User: The target is a PrcB C-terminal domain-containing protein from Polycladomyces, possibly just one domain of it, and the binder is a 72-residue minibinder.

Target sequence: MPERKESRGFKLITRRQEQRLPPSVFRWLSQYKKKKGAHLYDYDNRRYLLITLGEKPNAGYRLQLVKVEKGHNDTRIVVKVLSPAPGFVYPQIVTVPYLLAIVTGTPKVVDEATDALF

Starting binder: QSFKFRKYKKIGKKLAKEAGYSKKEFKEIMKKIEQDQNAEKVLQTFIKLLKAEIKGKSTLGSNSIFKKIKNQ

Computed backbone of the complex, before any changes:
């Protein structure tokens, strides 16, 4: 079966794969992970995208990738911010929900609920 | 700890490893969970969150135990 062609301009980096990041990328990730927003970093002919909520007070806050819409010259990344749900109890730990990816071009990262740029 | 709690802890440990959490990270999270008045319920919720992360649905992203900076 051919691979998923729609993912050529966007590839999520898993927690396991983070262990193999170049040191320069890891330092950048460490520097920006707590700063809410979307961050780009170019290193060694790759463009890294960090989408982060910054620090959150409990594990009820999560970040979900909803979809990646690819155009000819544009990539639009839609994410959903999940908050603690009523009726659930969550670990009371400080978390930093984030997504890390390799991308092409200048993606626009959009909050699904507000349609605002991240 | 009840039999149910020990069973859930074993499940959580396996899922945390699968999701890419270290033993140290899991142990620190479990300390917080075990101190909670609703420890069993919180652990059940944590298991659901880990399953979602493994499936690529969402990310929890605990920073306090992330390996980028040497211990505490």

What is the site like?

Advisor: It includes a largely nonpolar target loop running from Phe88 to Pro97, with Ala59 and the strand residues Arg62 to Gln64 nearby. Target helices add the positively charged Arg15, Arg16 and Lys33. The structures here are computed, and every effect on binding is a prediction drawn from them rather than a measurement. Each candidate is compared with the template, the best binder so far.

User: The first candidate changes binder leucine 60 to phenylalanine and lysine 68 to leucine. What happens?

Advisor: The pair is predicted to be beneficial, and this becomes the template. On the binder's strand, Phe60 rests against target Ala59 as leucine does, and adds a backbone hydrogen bond to target Thr95. Loop residue Leu68 keeps the lysine's contact with target Phe26. Elsewhere, the salt bridge to target Arg15 passes from binder Glu25 to Glu53. Either mutation could be responsible for the gain.

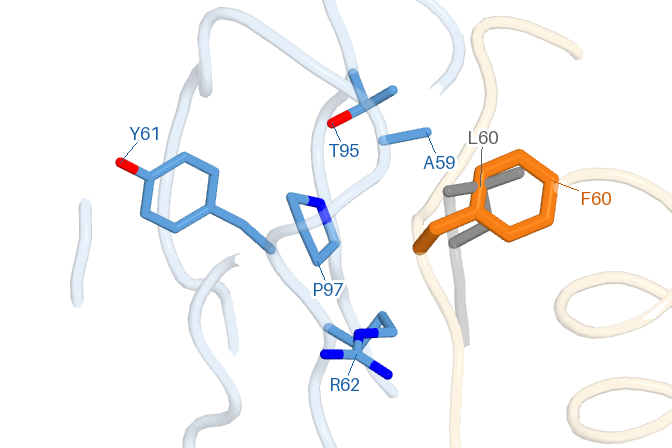
Binder leucine 60 to phenylalanine near target Ala59, Arg62 and Thr95, with the old side chain gray, the new one orange and target residues blue. These views use one predicted model apiece and draw its polar contacts as dashes; the text goes by what most predictions agree on, which may be fewer bonds.

User: What about valine 42 to leucine with leucine 68 to histidine?

Advisor: Predicted binding is greatly reduced. Leu42, in the binder's third helix, still meets target Val89, Tyr90 and Pro91, while His68 touches target Gln19 as well as Phe26. However, binder Thr45 loses its packing against target Val89, and binder Phe46 leaves target Pro91, suggesting that the helix sits less snugly.

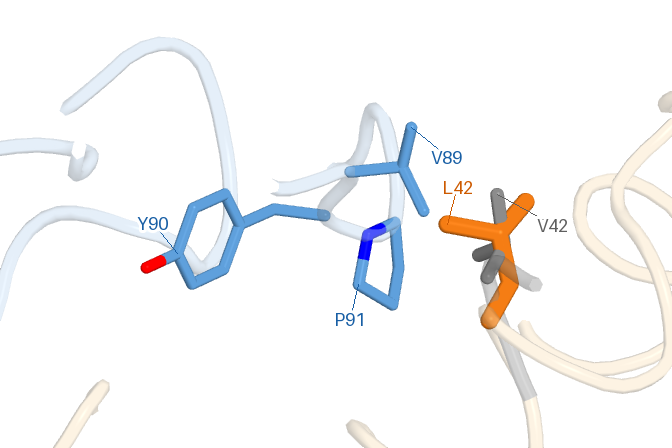
Binder valine 42 to leucine, with target Val89, Tyr90 and Pro91.

User: And leucine 68 to histidine alone?

Advisor: That gives a predicted gain, so His68 joins the template. It lies against target Phe26 just as leucine does. A ring may suit that aromatic neighbor, though the contacts show no clear reason. The result points to Leu42 as the problem in the previous pair, perhaps because its longer side chain crowds the target loop.

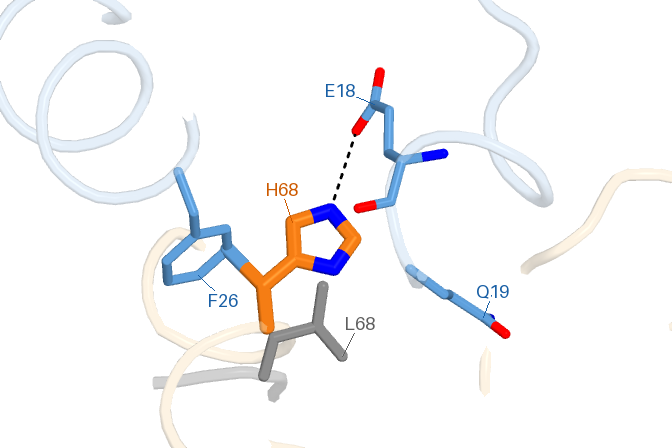
Binder leucine 68 to histidine, with target Glu18, Gln19 and Phe26.

User: How does leucine 49 to tryptophan fare?

Advisor: It is predicted to be strongly deleterious. Leu49, on the binder's third helix, nestles among target Ala59, Arg62 and Tyr90. With tryptophan, no reliable bound arrangement emerges. The bulky indole probably cannot fit the space that leucine fills.

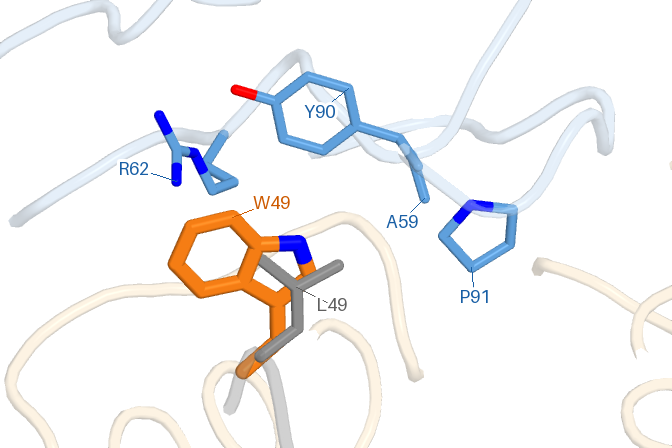
Binder leucine 49 to tryptophan, with target Ala59, Arg62, Tyr90 and Pro91.

User: What does lysine 67 to glutamine do?

Advisor: Predicted binding is essentially unchanged, and the template keeps lysine. In this binder loop, Lys67 only grazes target Gln19, whereas Gln67 lies against target Lys34. Neither the positive charge nor the new contact seems to matter much.

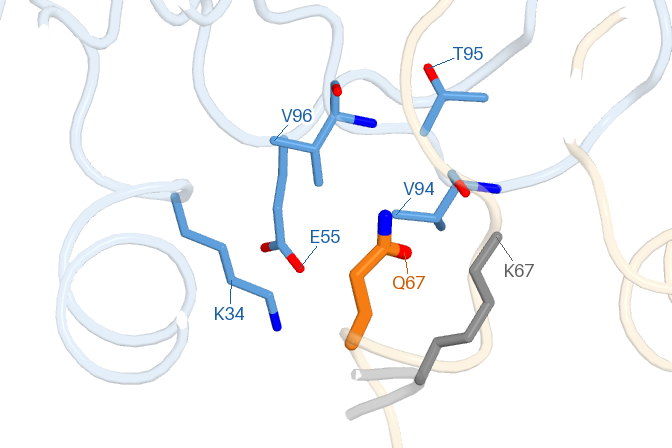
Binder lysine 67 to glutamine, with the old binder overlaid on the new pose, near target Lys34, Glu55 and Val96.

User: Suppose lysine 17 goes to proline and phenylalanine 60 to tyrosine.

Advisor: The result is a large predicted loss. Lys17, in the binder's first helix, makes a backbone hydrogen bond to target Arg16, which Pro17 merely brushes. Tyr60 gives up the packing on target Ala59 and the bond to Thr95, leaving only glancing contacts. Proline can distort a helix and tyrosine's hydroxyl needs room and a partner, so either could contribute.

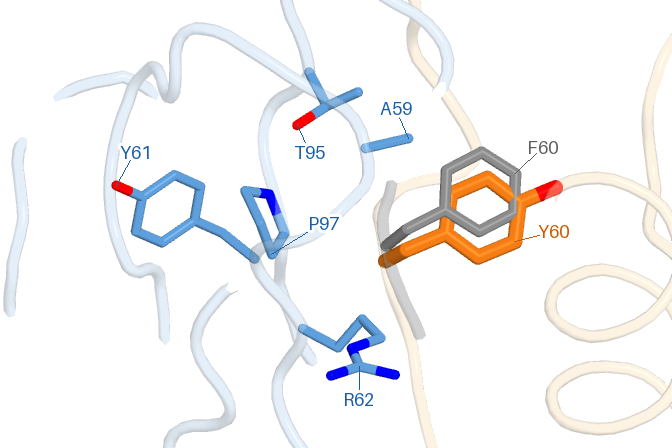
Binder phenylalanine 60 to tyrosine, with target Ala59, Tyr61, Arg62, Thr95 and Pro97.

User: What if phenylalanine 60 becomes glycine?

Advisor: Predicted affinity is far lower. Position 60 loses its contacts with target Ala59 and Thr95, and the binder shifts, pulling its Ile33 and Phe46 off target Pro91. Glycine removes the side chain and makes a strand more flexible, so the phenylalanine probably helps hold the whole binder in position.

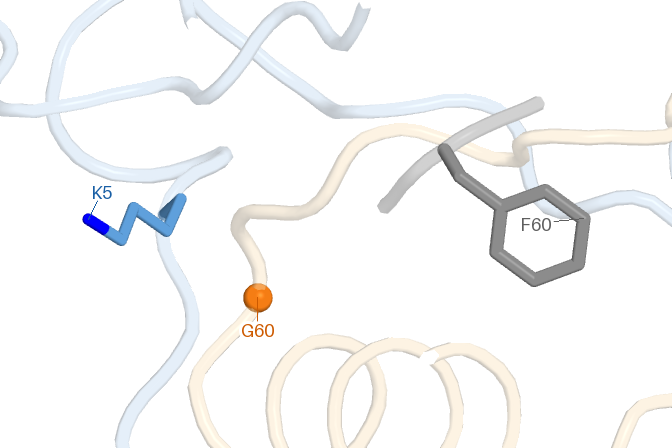
Binder phenylalanine 60 to glycine, with the old binder overlaid on the new pose, near target Lys5.

User: How about binder glutamate 18 to aspartate?

Advisor: This mutation is predicted to be neutral and is not kept. Both side chains, on the binder's first helix, make only marginal contact with target Arg16. Shortening the residue preserves its charge and appears to cost little at this edge of the interface.

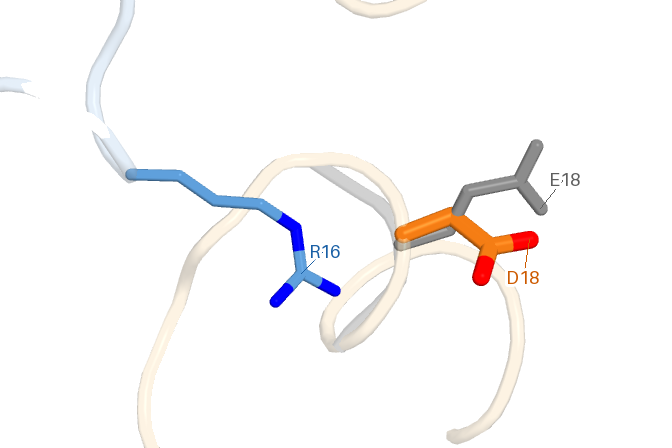
Binder glutamate 18 to aspartate, with target Arg16.

User: And valine 42 to isoleucine together with phenylalanine 60 to tyrosine?

Advisor: Together they bring a large predicted loss. Ile42 retains valine's contacts with target Val89, Tyr90 and Pro91. Tyr60 leaves target Ala59 and Thr95 to lean on Arg62, and binder Ile33 loses target Pro91. Tyrosine is the common factor in two poor candidates, but isoleucine's own effect cannot be separated out.

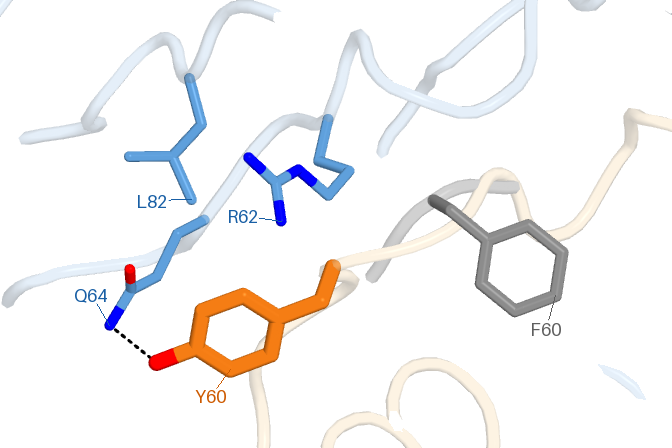
Binder phenylalanine 60 to tyrosine, with the old binder overlaid on the new pose, near target Arg62, Gln64 and Leu82.

User: What comes of serine 58 to leucine?

Advisor: Predicted binding is sharply reduced. Ser58, in the loop just before the binder's strand, sits against target Gln64, while leucine contacts target Arg62 instead. Binder Leu49, Thr59 and Phe60 lose their packing with target Tyr90, Leu63 and Ala59, respectively. The larger, nonpolar side chain seems to disturb the fit of its neighbors.

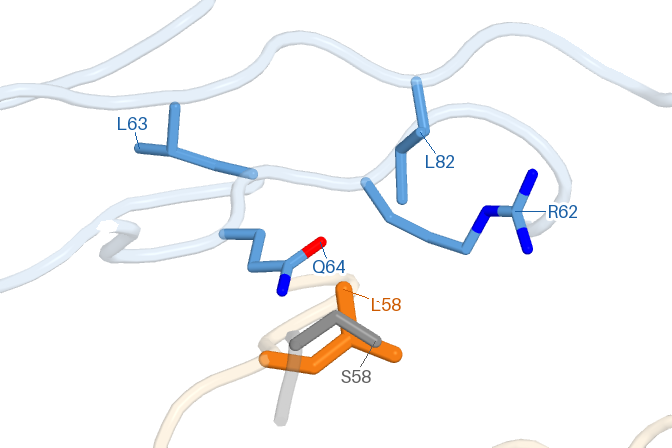
Binder serine 58 to leucine, with target Arg62, Leu63, Gln64 and Leu82.

User: What about asparagine 63 to phenylalanine?

Advisor: Predicted affinity is higher, and Phe63 enters the template. In the loop after the binder's strand, asparagine only skims target Lys34, Val94 and Val96. Phenylalanine settles against target Ile93 and Thr95, plausibly covering nonpolar surface that the small amide cannot. Binder Ser62 gains a hydrogen bond to target Lys33 and backbone pairing with Val96, and binder Ile29 reaches target Pro91, although Phe60 loses its bond to target Thr95.

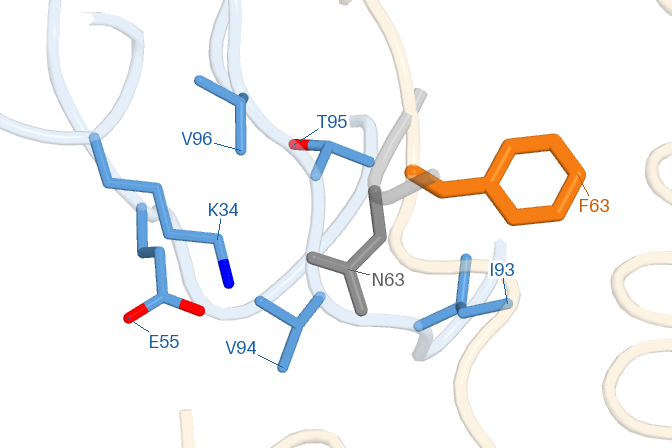
Binder asparagine 63 to phenylalanine, with target Lys34 and Ile93 through Val96.

User: Does lysine 32 to glutamate change anything?

Advisor: It is predicted to be neutral, so the lysine stays. Lys32, on the binder's second helix, lies across target Ile93, while glutamate makes only light contact with Ile93 and Gln92. Both the packing and the sign of the charge appear unimportant here.

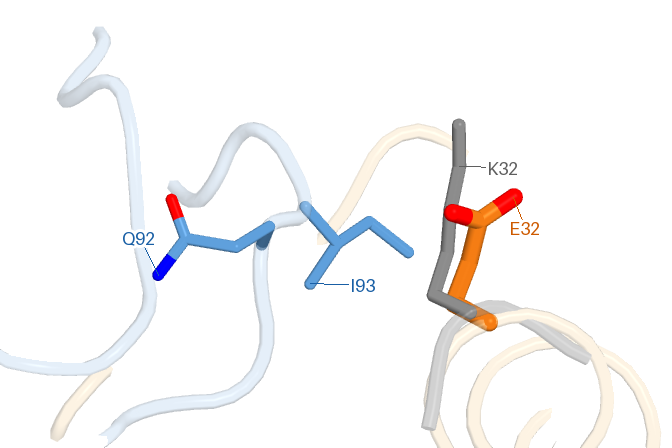
Binder lysine 32 to glutamate, with target Gln92 and Ile93.

User: And phenylalanine 46 to methionine?

Advisor: Predicted affinity is about level, and the template stands. Methionine takes over the ring's contact with target Pro91 from the binder's third helix. Binder Thr59 gains a hydrogen bond to target Arg15, while binder Ile29 loses target Pro91. A flexible nonpolar side chain apparently covers the proline well enough.

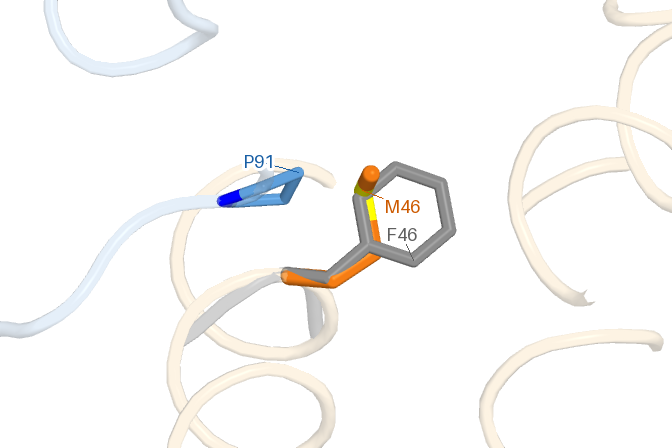
Binder phenylalanine 46 to methionine, with target Pro91.

User: What happens with threonine 59 to asparagine plus phenylalanine 60 to leucine?

Advisor: The combination is predicted to be deleterious. Asn59 keeps the backbone pairing with target Leu63, and adds a hydrogen bond to the backbone of target Tyr98 and contact with Leu99. Leu60 still meets target Ala59, though binder Ile29 slips off target Pro91. These contacts do not readily explain the loss. Asparagine suits strands less well than threonine, and leucine fills less space than phenylalanine, so either may play a part.

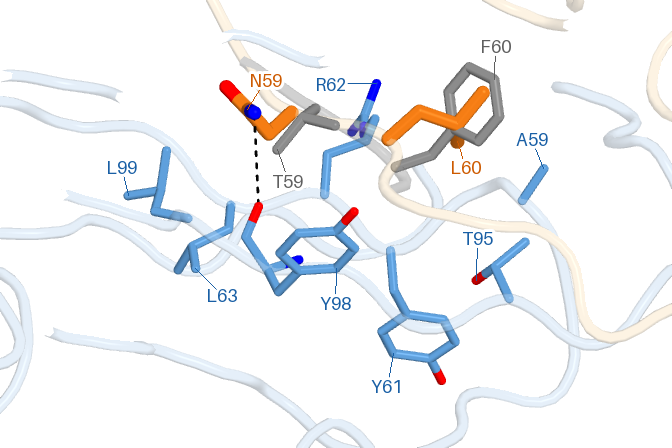
Binder threonine 59 to asparagine and phenylalanine 60 to leucine, with target Ala59, Leu63, Tyr98 and Leu99 among the residues drawn.

User: How does phenylalanine 46 to proline turn out?

Advisor: A large predicted loss follows. Phenylalanine covers target Pro91, but with proline the complex has no dependable modeled arrangement. Proline lacks the backbone NH needed inside a helix, so it probably disrupts the segment that also presents binder Val42, Thr45 and Leu49.

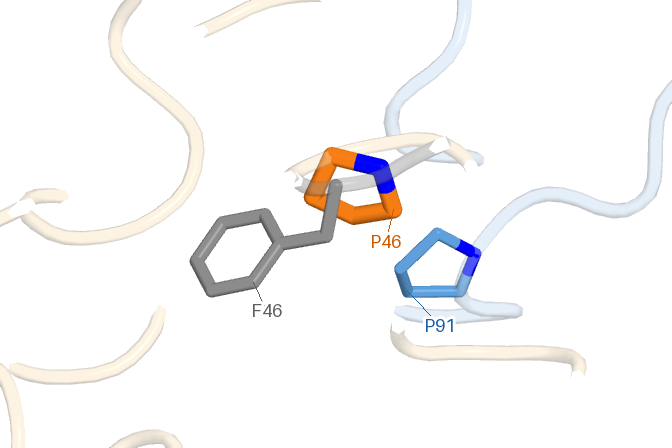
Binder phenylalanine 46 to proline, with target Pro91.

User: What about phenylalanine 63 to methionine?

Advisor: Predicted binding is roughly unchanged, and Phe63 remains. Methionine keeps the contact with target Ile93 but not Thr95. Binder His68 picks up packing against target Phe26 and Lys33, while binder Ile29 loses target Pro91. Taken with the asparagine result, this suggests that nonpolar bulk matters more at position 63 than an aromatic ring.

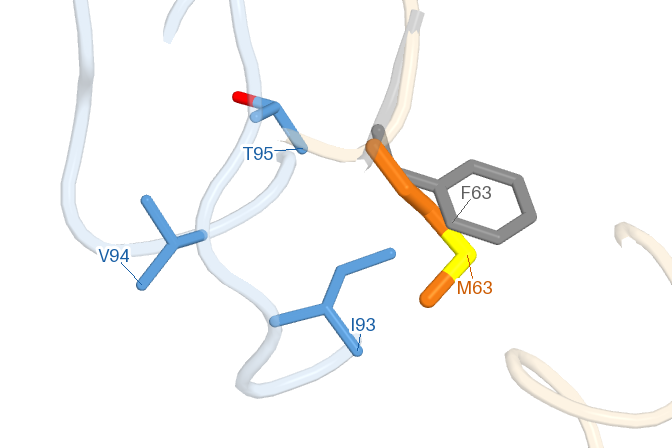
Binder phenylalanine 63 to methionine, with target Ile93, Val94 and Thr95.

User: And phenylalanine 60 to tyrosine by itself?

Advisor: It is predicted to be severely deleterious. Tyr60 leaves target Ala59 and finds no stable partner. The binder shifts, breaking the backbone pairing of its Thr59 with target Leu63 and the hydrogen bond from its Ser62 to target Lys33. The added hydroxyl is enough to cause the loss, probably because it is too bulky or polar for this spot. Tyrosine could therefore account for both earlier pairs containing it, though that does not show Pro17 or Ile42 to be harmless.

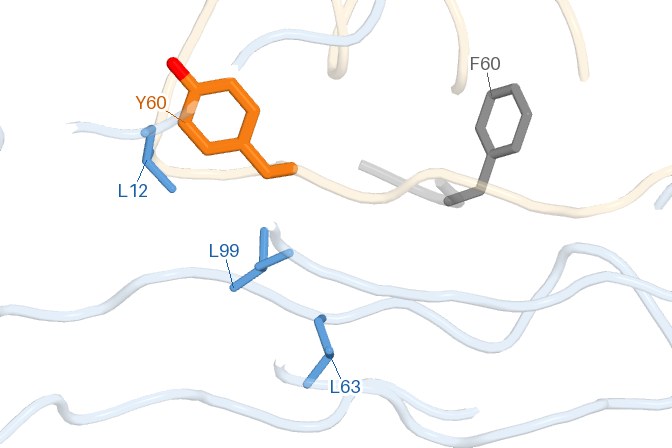
Binder phenylalanine 60 to tyrosine, with the old binder overlaid on the new pose, near target Leu12, Leu63 and Leu99.

User: What does lysine 17 to glutamate do?

Advisor: The predicted effect is neutral, leaving the template as it is. The backbone hydrogen bond from binder Lys17 to target Arg16 disappears, and glutamate makes no lasting contact despite its complementary charge. That bond seems to contribute little.

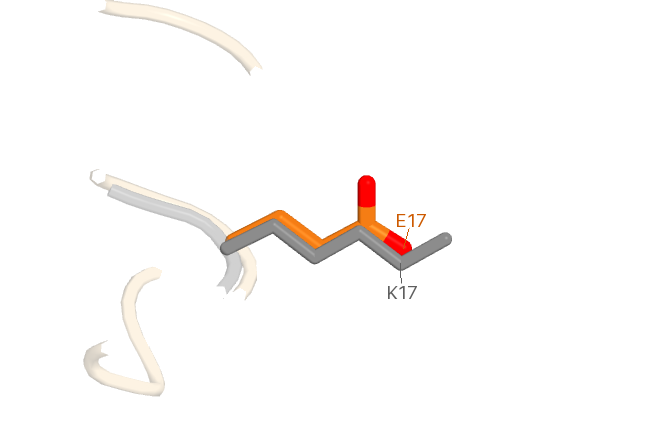
Binder lysine 17 to glutamate, with no target residue close enough to be drawn.

User: And phenylalanine 46 to leucine?

Advisor: There is no appreciable change in predicted affinity, so phenylalanine stays. Leucine sits against target Pro91 just as the ring does. Like methionine, it is nonpolar and comfortable in a helix, which may be all this position requires.

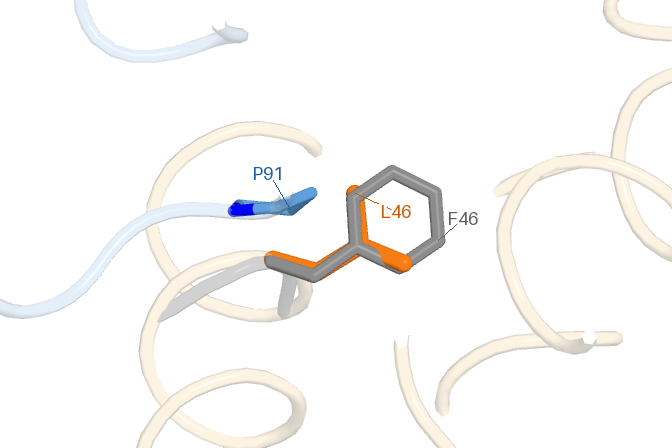
Binder phenylalanine 46 to leucine, with target Pro91.

User: Which design comes out best overall?

Advisor: The best carries leucine 60 to phenylalanine, asparagine 63 to phenylalanine and lysine 68 to histidine, the last by way of leucine. Its predicted binding is greatly improved over the start, and its interface is modeled with confidence.

Final binder: QSFKFRKYKKIGKKLAKEAGYSKKEFKEIMKKIEQDQNAEKVLQTFIKLLKAEIKGKSTFGSFSIFKHIKNQ

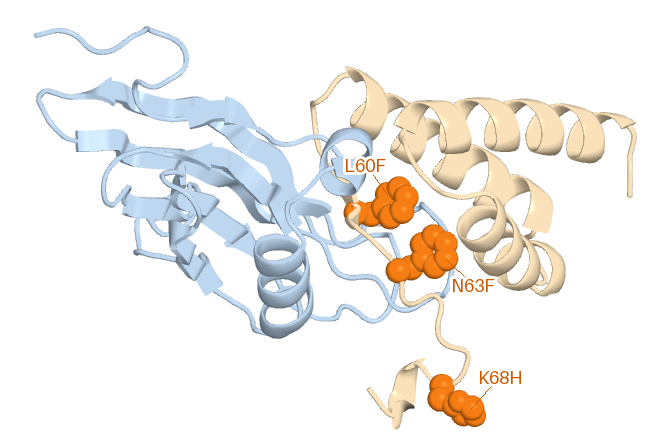
The whole final complex, with the target pale blue, the binder pale orange and the side chains that differ from the start as orange spheres.

User: So what does this target want from a binder?

Advisor: The predictions favor well-fitted nonpolar side chains around the target loop from Val89 to Ile93. On the binder's third helix, that means valine at 42, leucine at 49, and phenylalanine, methionine or leucine at 46. Binder Thr45 adds a hydrogen bond to the backbone of target Val89, and Ile29 and Ile33 pack from the second helix.

They also favor a short binder stretch that pairs with the target backbone, Thr59 with target Leu63 and Ser62 with target Val96. Around these, the preferred residues are a small serine at 58, phenylalanine at 60 against target Ala59, and phenylalanine or methionine at 63 against target Ile93. Histidine is favored over leucine at 68, although it is not a steady part of the final interface. Binder positions 17, 32 and 67 tolerate the charge changes tried, and 18 accepts a shorter acid.

The predictions argue against extra bulk at binder positions 49 and 58, and probably leucine at 42. They also disfavor proline at 46 within the helix, and either glycine or tyrosine at 60.